Substitutions in a minibinder against ribonuclease VapC

The target was ribonuclease VapC from Synechococcales.

Target sequence: MRQILIDSGILLSYYQQQEPLHQAVVDFFDQTAAQLITSPICIAEVLWLLGDPGDPRVLAAQNHLLGAVSRGGIEAINLLPEDYARIVELNERYADLPGDFADLTLVTLSERLDVAEILSLDSDFDVYRRFRREPFCRVPIG

Starting binder sequence: SSGEAKAGNDLLEEMANNLDKVSIDEIRRVVDNSKNWSYAELTERFRILLRIYMSGKASGKLSFLQRDQLFALMVIAKAHVRAARRREEAAQ

This is the structural model for those sequences.
């Protein structure tokens, strides 16, 4: 089965109707036969960025995402101790690039699972390398 | 006032539409001066800040330091949203 990594930005675009690529992301999720995978760190980032859960619209979006993970529509793959050691190395290698922890969790998952395809709007994934030299395969969208 | 809130949110919207004009100091001023706006106005402020953050990260036009500072301001902004909701609920 084809596997595609997805980042926080793609997930946020799914829930933000005003985002330019919102509909393209919705259509991709509806049409894809691939298993969409991410890290729990990306999930946590999305939940935080969606806003205040006292707003019923925000709470509904948060529960929709959590429901999709629960049913296996999106697989959140836990990090192992060796992933954290790898992220230490990635932080050193990419010291001049404004990376964040969530992005680096996807780099280490890509390596450990041997998944090269990523759906992301973040140009940093044009710079990140798998296995120290292999580029990510950016999935086109829009 | 609603006029002040519209002016503040319009300034942030201009930055969201032209990332070369992003100023962390101006964003900080809006966040610092807007904590007593209505829930609706502060929800809009957070939405615009999120757009600046997402676009800045996606385009690479915001430095790491700018994105880090913006994220810290978004934490404060989200706390203001929650406080406004509580104030308006208590007034009912």
């Amino acid at each position: 089965m084809r596997q595609i990594l997805i980042d926080s930005g793609i997930l946020l675009s799914y829930y933000q109707q005003q985002e330019p690529l919102h509909q393209a992301v919705v259509d991709f999720f509806d049409q894809t036969a691939a298993q969409l995978i991410t890290s729990p760190i990306c999930i946590a980032e999305v939940l935080w960025l969606l806003g205040d859960p006292g707003d019923p619209r925000v709470l509904a979006a948060q529960n929709h995402l959590l429901g999709a993970v629960s049913r296996g529509g999106i697989e959140a793959i836990n990090l192992l101790p060796e992933d954290y050691a790898r992220i230490v190395e990635l932080n050193e290698r990419y010291a001049d690039l404004p990376g964040d922890f969530a992005d680096l969790t996807l780099v280490t998952l890509s390596e450990r699972l041997d998944v090269a395809e990523i759906l992301s709007l973040d140009s940093d994934f044009d710079v990140y390398r798998r296995f120290r030299r292999e580029p990510f395969c950016r999935v086109p969208i829009g | 006032s609603s006029g002040e809130a519209k002016a503040g949110n319009d300034l942030l919207e201009e930055m969201a539409n032209n990332l070369d004009k992003v100023s962390i100091d101006e964003i900080r001023r809006v966040v610092d001066n807007s904590k007593n706006w209505s829930y609706a106005e502060l929800t809009e402020r957070f939405r615009i800040l999120l757009r600046i953050y997402m676009s800045g990260k996606a385009s690479g036009k915001l430095s790491f330091l700018q994105r880090d500072q913006l994220f810290a301001l978004m934490v404060i902004a989200k706390a203001h949203v929650r406080a406004a909701r509580r104030r308006e609920e208590a007034a009912q």

Every effect reported rests on an interface score from a predicted structure, so structures and outcomes alike were computed, not measured.

The first variant, M54Y, was inferior to the starting design by the score. M54, in helix 3 of the binder, had rested against target L12 and E19. The tyrosine variant could not be placed reliably on the target, possibly because a rigid aromatic ring fitted this site less well than flexible methionine.

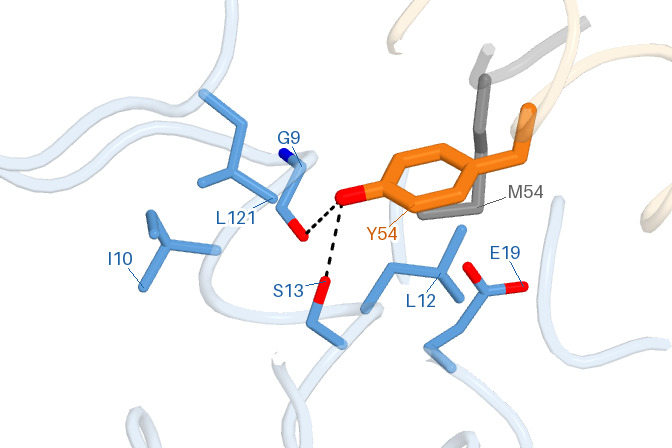
Binder M54Y near target L12, E19 and L121, with the old side chain gray, the new one orange and target residues blue. In every panel, a dashed line is a polar contact in that particular model; only those that persist from model to model count as bonds in the text.

Y39F with L50F was predicted to be strongly deleterious. In helix 3, Y39 had only grazed target D52 and D55, whereas L50 had made a hydrophobic contact with target L49. No dependable binding arrangement emerged. The larger phenylalanine may have crowded position 50, but its effect could not be separated from the loss of the tyrosine hydroxyl.

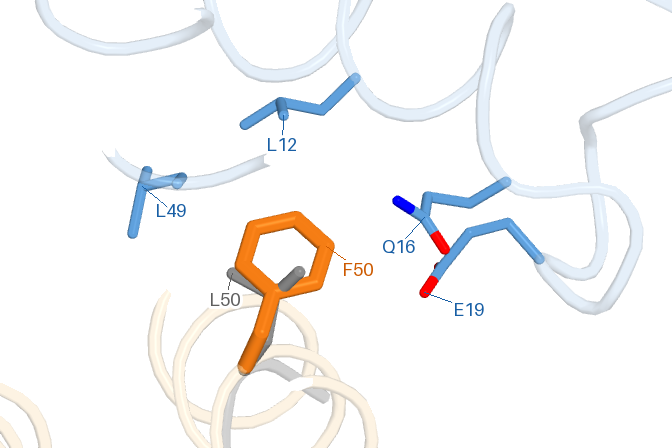
Binder L50F with target L12, Q16, E19 and L49.

The variant carrying M54D and M74R was predicted to bind much more weakly, and its position on the target was uncertain. M54 had lain against target L12 and E19, while M74, in helix 4, had just reached target W48 and L49. Both substitutions introduced charge near nonpolar surface, and the aspartate may also have been repelled by E19.

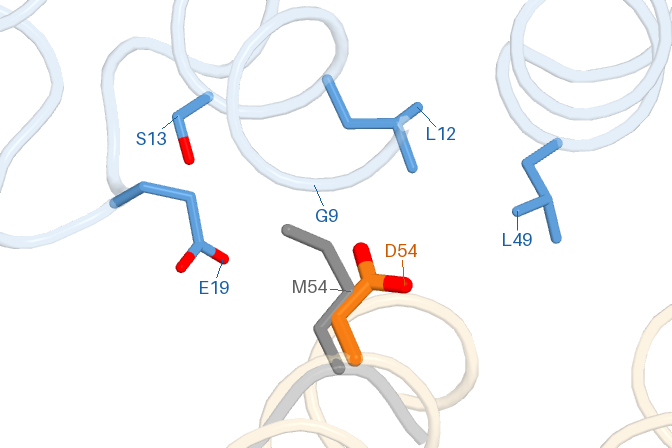
Binder M54D, superimposed on the earlier design's pose, near target L12, E19 and L49.

Combining R51K with S59A was predicted to destabilize the complex substantially. Both positions lay in helix 3, where R51 had made marginal contact with target E19 and S59 had no consistent partner. The variant gave no reliable pose, and these sparse contacts did not explain so large an effect.

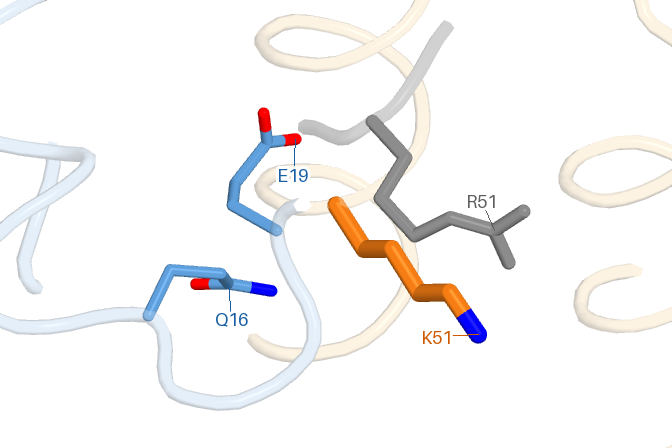
Binder R51K beside target Q16 and E19.

S55R was far superior to the starting design by the score and became the current lead. The serine, in helix 3, had made no lasting contact with the target. Arginine reached a target loop, forming a hydrogen bond to the backbone of Q18 and a salt bridge with E19. Nearby, binder L50 gained packing against target Q16, and binder R51 against E19. A long, positively charged side chain apparently secured this part of the helix to the loop.

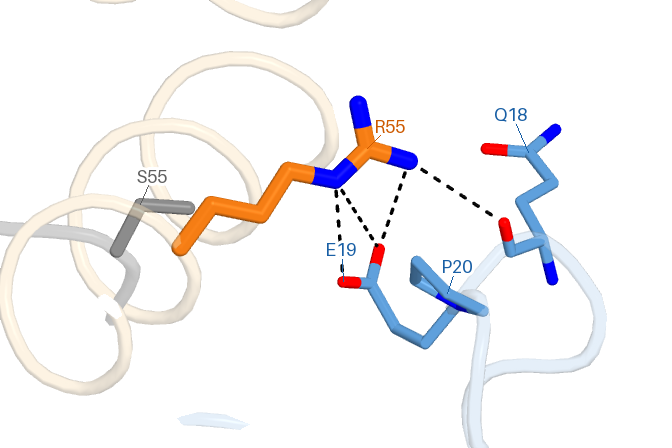
Binder S55R with target Q18, E19 and P20.

Made on this lead, F46L with F71M was predicted to bind far more weakly. F46, in helix 3, had covered target W48, L49 and G51, but leucine only brushed G51, and binder K78 also lost its packing on that glycine. In helix 4, M71 kept the contact that F71 had made with W48. The contacts pointed toward position 46, although neither substitution was isolated.

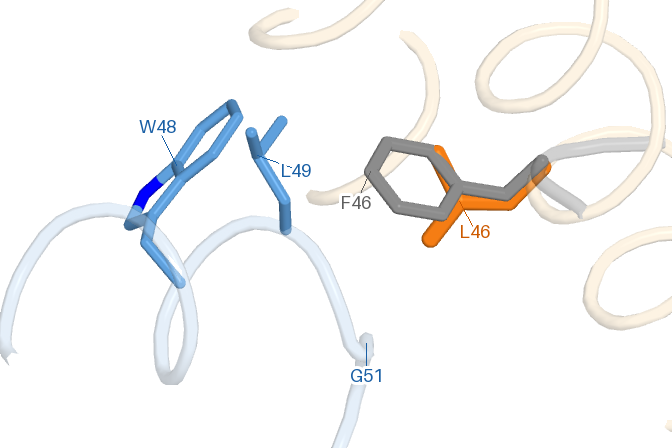
Binder F46L facing target W48, L49 and G51.

Together, R55K and A58I were markedly inferior by the score. Lysine kept the positive charge but lost the hydrogen bond to target Q18 and the salt bridge with E19, which it scarcely reached. I58, in helix 3, met target L121 as alanine had. Binder L50 lost target L12, and binder R51 and M54 no longer packed against E19. Charge alone may therefore have been insufficient at position 55, though the bulkier isoleucine could also have shifted the helix.

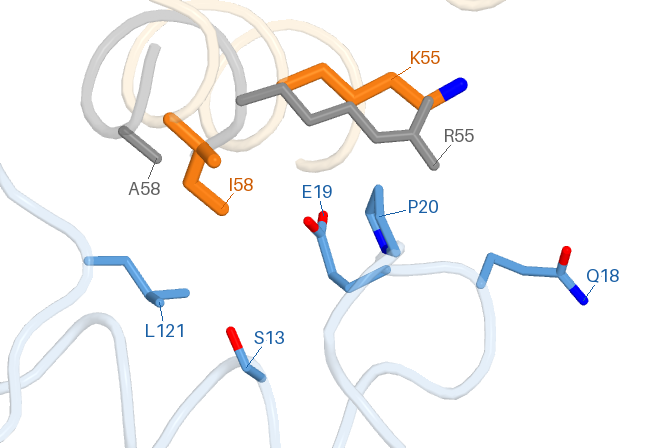
Binder R55K and A58I with target Q18, E19, P20 and L121.

K57E paired with G60Q was predicted to be highly deleterious. K57, in helix 3, had formed salt bridges with target D100, D103 and D122, while the binder's loop residue G60 had lightly touched target S123. The variant could not be positioned with confidence. A glutamate facing clustered aspartates would be expected to repel them, and replacing glycine may additionally have strained the loop.

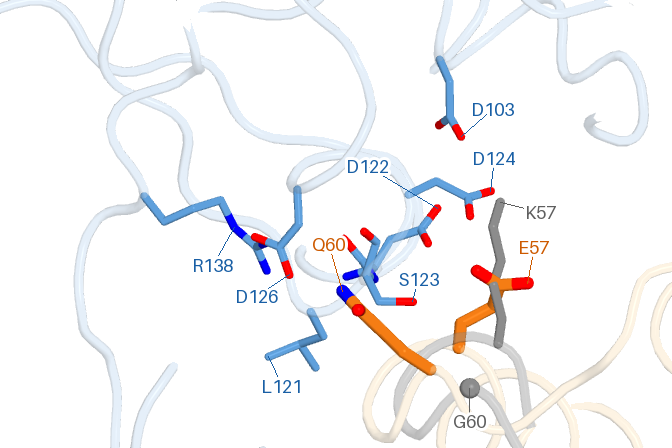
Binder K57E and G60Q, overlaid on the earlier design's pose, near target D103, D122 and S123.

The single substitution F46G was predicted to destabilize the complex severely. It removed the ring that had packed against target W48, L49 and G51, and no trustworthy pose remained. Loss of that hydrophobic surface was a likely cause, perhaps compounded by the tendency of glycine to loosen a helix.

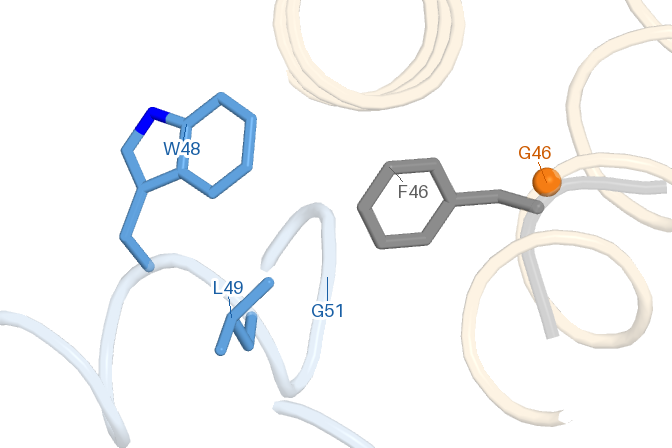
Binder F46G, laid onto the earlier design's pose, beside target W48, L49 and G51.

With T43I and R55Y, the binder was far inferior to the current lead by the score. In helix 3, I43 packed against target D55, which threonine had only skimmed. Y55 hydrogen-bonded to target E19 and lay against E19 and P20, but lacked the arginine's salt bridge and its bond to the Q18 backbone. Binder F46 lost target W48, and binder L50 lost target L12 and Q16. The new packing seemingly did not offset these losses.

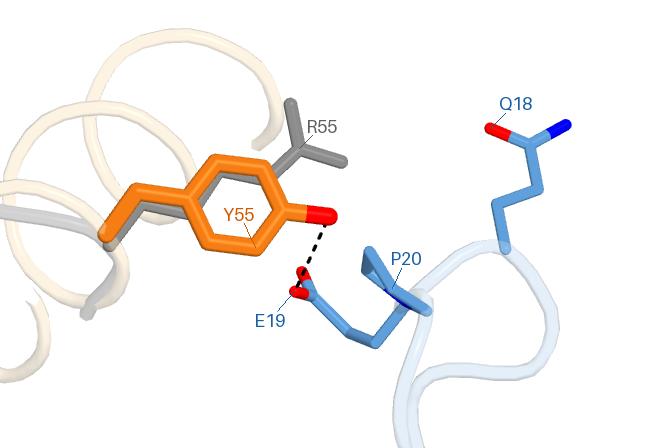
Binder R55Y next to target Q18, E19 and P20.

The R85K variant was predicted to bind much more weakly. R85, in helix 4, had formed a salt bridge with target D52 and rested on G54; lysine kept only the G54 contact. Binder L50, R51 and A58 also lost their packing on target L12, E19 and L121, respectively. The longer reach and broad guanidinium group of arginine probably mattered here in addition to its charge.

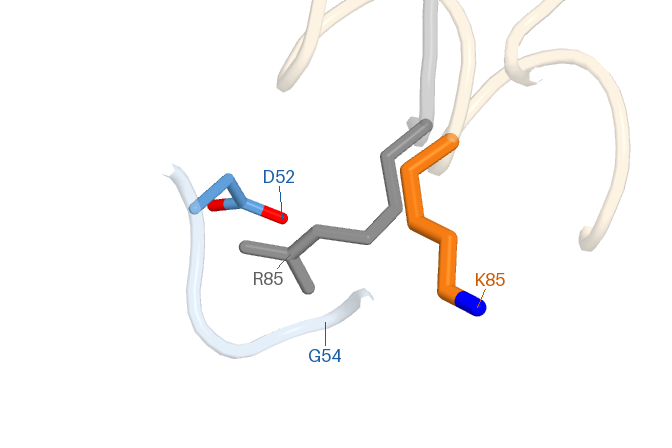
Binder R85K with target D52 and G54.

R47S combined with M74L was predicted to be strongly deleterious. R47, in helix 3, had sat close to the like charge of target R57, and binder M74 had been at the edge of target W48 and L49. Removing a repulsion would ordinarily help, and with no reliable structure for the variant, the contacts left the outcome unexplained.

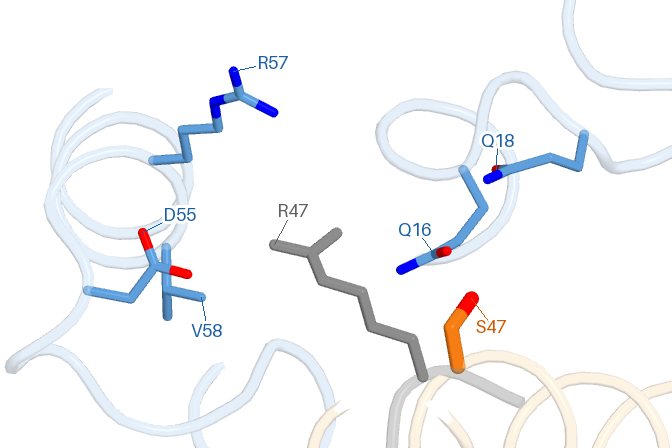
Binder R47S near target Q16, Q18, D55 and R57.

By the score, R85I was far inferior to the current lead. Isoleucine retained the contact with target G54 but could not form a salt bridge with D52. Binder R82 paired with D52 instead, and binder R67 gained packing on target P98. However, binder Y39 lost its hydrogen bond to D52, while binder F46 and L50 lost target W48 and L12, respectively. As with lysine, the result suggested that the salt bridge from position 85 helped to seat the wider interface.

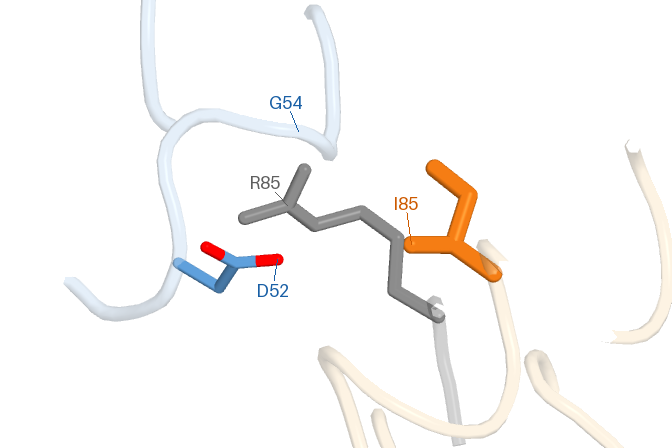
Binder R85I beside target D52 and G54.

Introducing T43S and F64K was predicted to destabilize the complex. Serine gave up the threonine's faint contacts with target D55 and R57. In helix 4, K64 still lay against target P98, as F64 had. An aromatic ring may have suited the proline better than a flexible, charged chain, but the contribution of each substitution was unresolved.

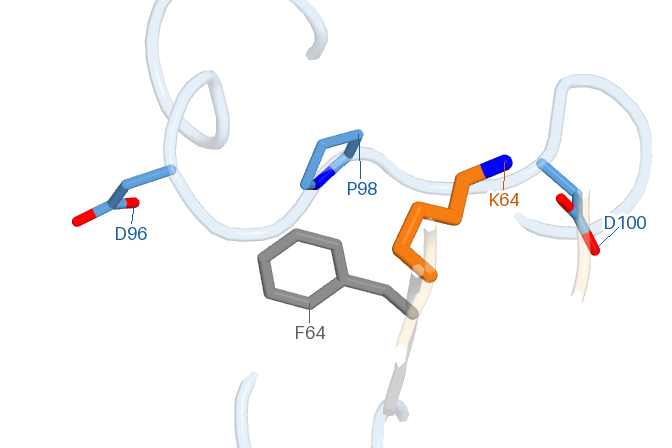
Binder F64K with target D96, P98 and D100.

The variant with T43D and A58L was predicted to bind far more weakly. D43 formed a salt bridge with target R57 but also approached the negative charge of target D55. Binder Y39 exchanged its hydrogen bonds to target D52 and the D55 backbone for one to the D55 side chain. L58 stayed against target L121, while binder L50 lost target L12. Repulsion at position 43, added bulk at 58, or both could have been responsible.

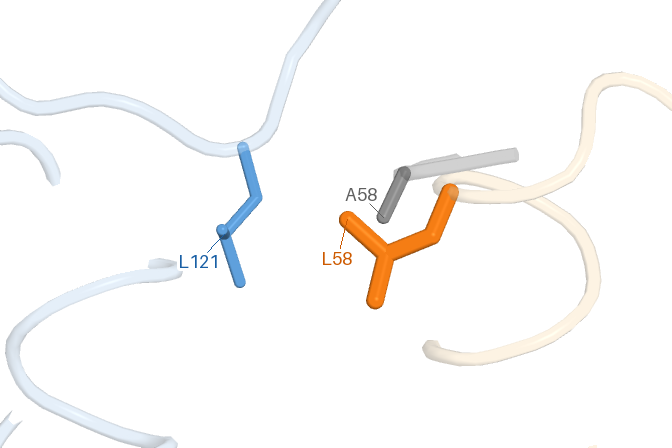
Binder A58L next to target L121.

L50V with R51S was predicted to be beneficial, and this variant, which retained R55, became the current lead. V50 kept the contacts with target L12 and L49 but not Q16. S51 hydrogen-bonded to target E19, replacing the arginine's bond to Q18 and its packing on Q18 and E19. Binder R47 left the vicinity of target R57 and settled against Q18, binder R55 gained target P20, and binder M74 gained target W48. Binder M54 and K57 lost packing on target E19 and D122, respectively. The smaller side chains may jointly have allowed a closer fit with less charge repulsion.

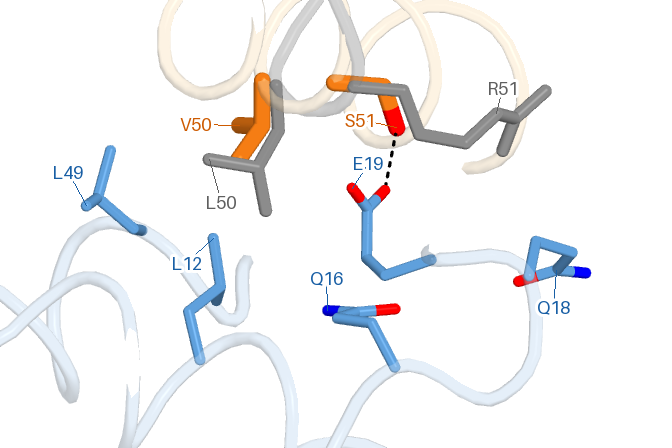
Binder L50V and R51S with target L12, Q16, Q18, E19 and L49.

Against this lead, F46I with K78I was greatly inferior by the score. I46 held none of the phenylalanine's contacts. K78, in helix 4, had hydrogen-bonded to the backbone of target W48 and G51 and packed against both, whereas isoleucine, lacking an amino group, kept only the W48 packing. Binder R67 gained a salt bridge with target D124, but binder V50, K57 and M74 lost target L12, D103 and W48, respectively. Either substitution could have loosened the fit around W48.

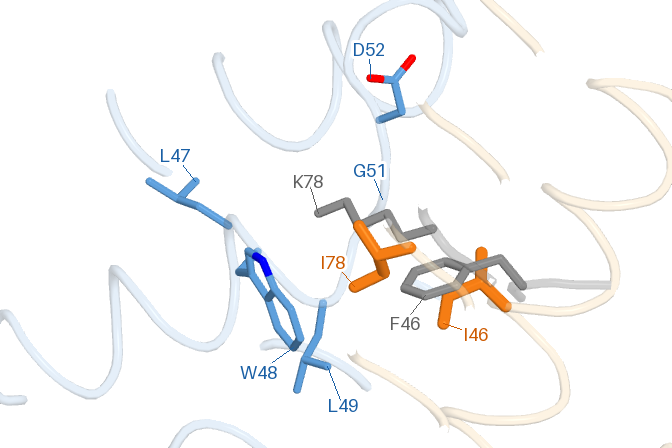
Binder K78I and F46I near target W48, L49, G51 and D52.

R47S alone was predicted to be neutral and was not carried forward. Serine replaced the arginine's packing on target Q18 with a hydrogen bond. Binder Y39 gained target G54, while binder V50 and R55 lost target L12 and P20, respectively. This result hinted that M74L had driven the earlier loss with R47S and M74L, although that pair had been made on a different lead.

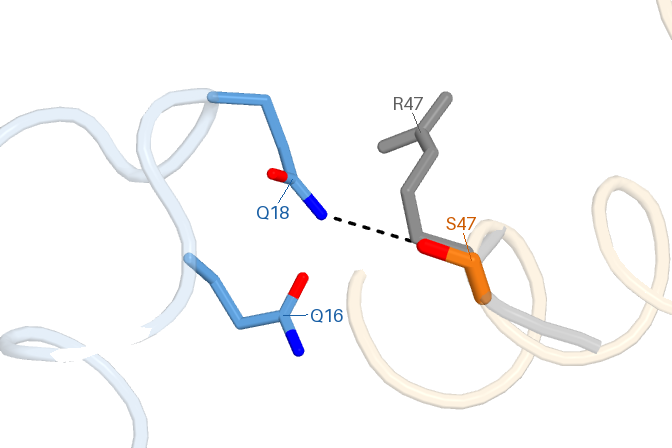
Binder R47S with target Q16 and Q18.

F46G together with V75L was predicted to destabilize the complex greatly. F46 had contacted target W48, L49 and G51, and V75, in helix 4, had also lain against W48. No well-defined complex was obtained. Because F46G alone had been strongly deleterious on the previous lead, it probably sufficed here, and little could be inferred about V75L.

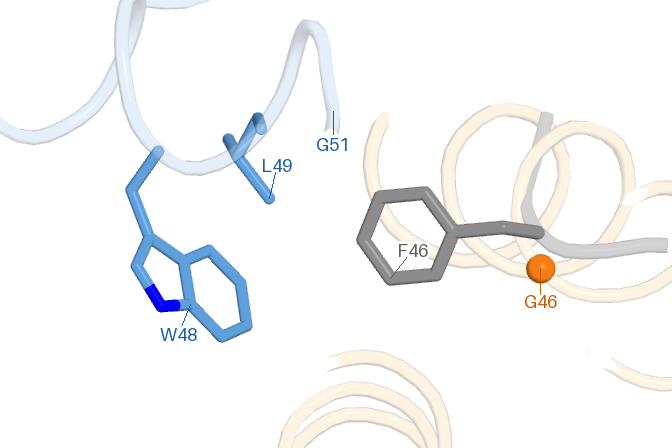
Binder F46G facing target W48, L49 and G51.

The best design overall carried L50V, R51S and S55R. It was far superior to the starting design by the score, and its interface was predicted with confidence.

Final binder sequence: SSGEAKAGNDLLEEMANNLDKVSIDEIRRVVDNSKNWSYAELTERFRILVSIYMRGKASGKLSFLQRDQLFALMVIAKAHVRAARRREEAAQ

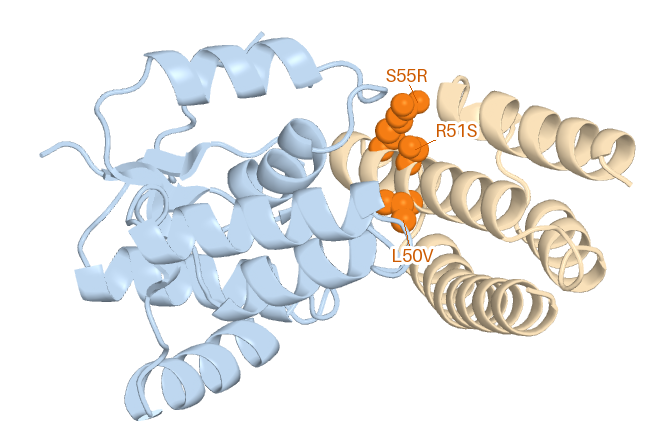
The whole final complex, with the target pale blue, the binder pale orange and the side chains that differ from the start as orange spheres.

Taken together, the predictions favored a hydrophobic center on binder helices 3 and 4, flanked by basic residues. Target W48, L49 and L12 were covered by an aromatic F46 and by nonpolar V50, M54, F71, M74 and V75, with binder K78 bonding to the adjacent target backbone. Among the charged positions, the predictions favored arginine at 55 for target Q18 and E19, lysine at 57 for target D100, D103 and D122, and arginine at 85 for target D52. Valine at 50 and serine at 51 were preferred as a pair. Binder Y39 supplied further hydrogen bonds, and binder A58 and F64 covered target L121 and P98, respectively. Position 47 tolerated serine in the best design.

The predictions disfavored removing the ring at binder position 46, placing tyrosine at 54, and replacing R85, even with lysine. Evidence from paired substitutions, which was less certain, also argued against acidic residues at 43, 54 or 57, larger side chains at 50 or 58, lysine or tyrosine at 55, and replacement of F64, M74 or K78.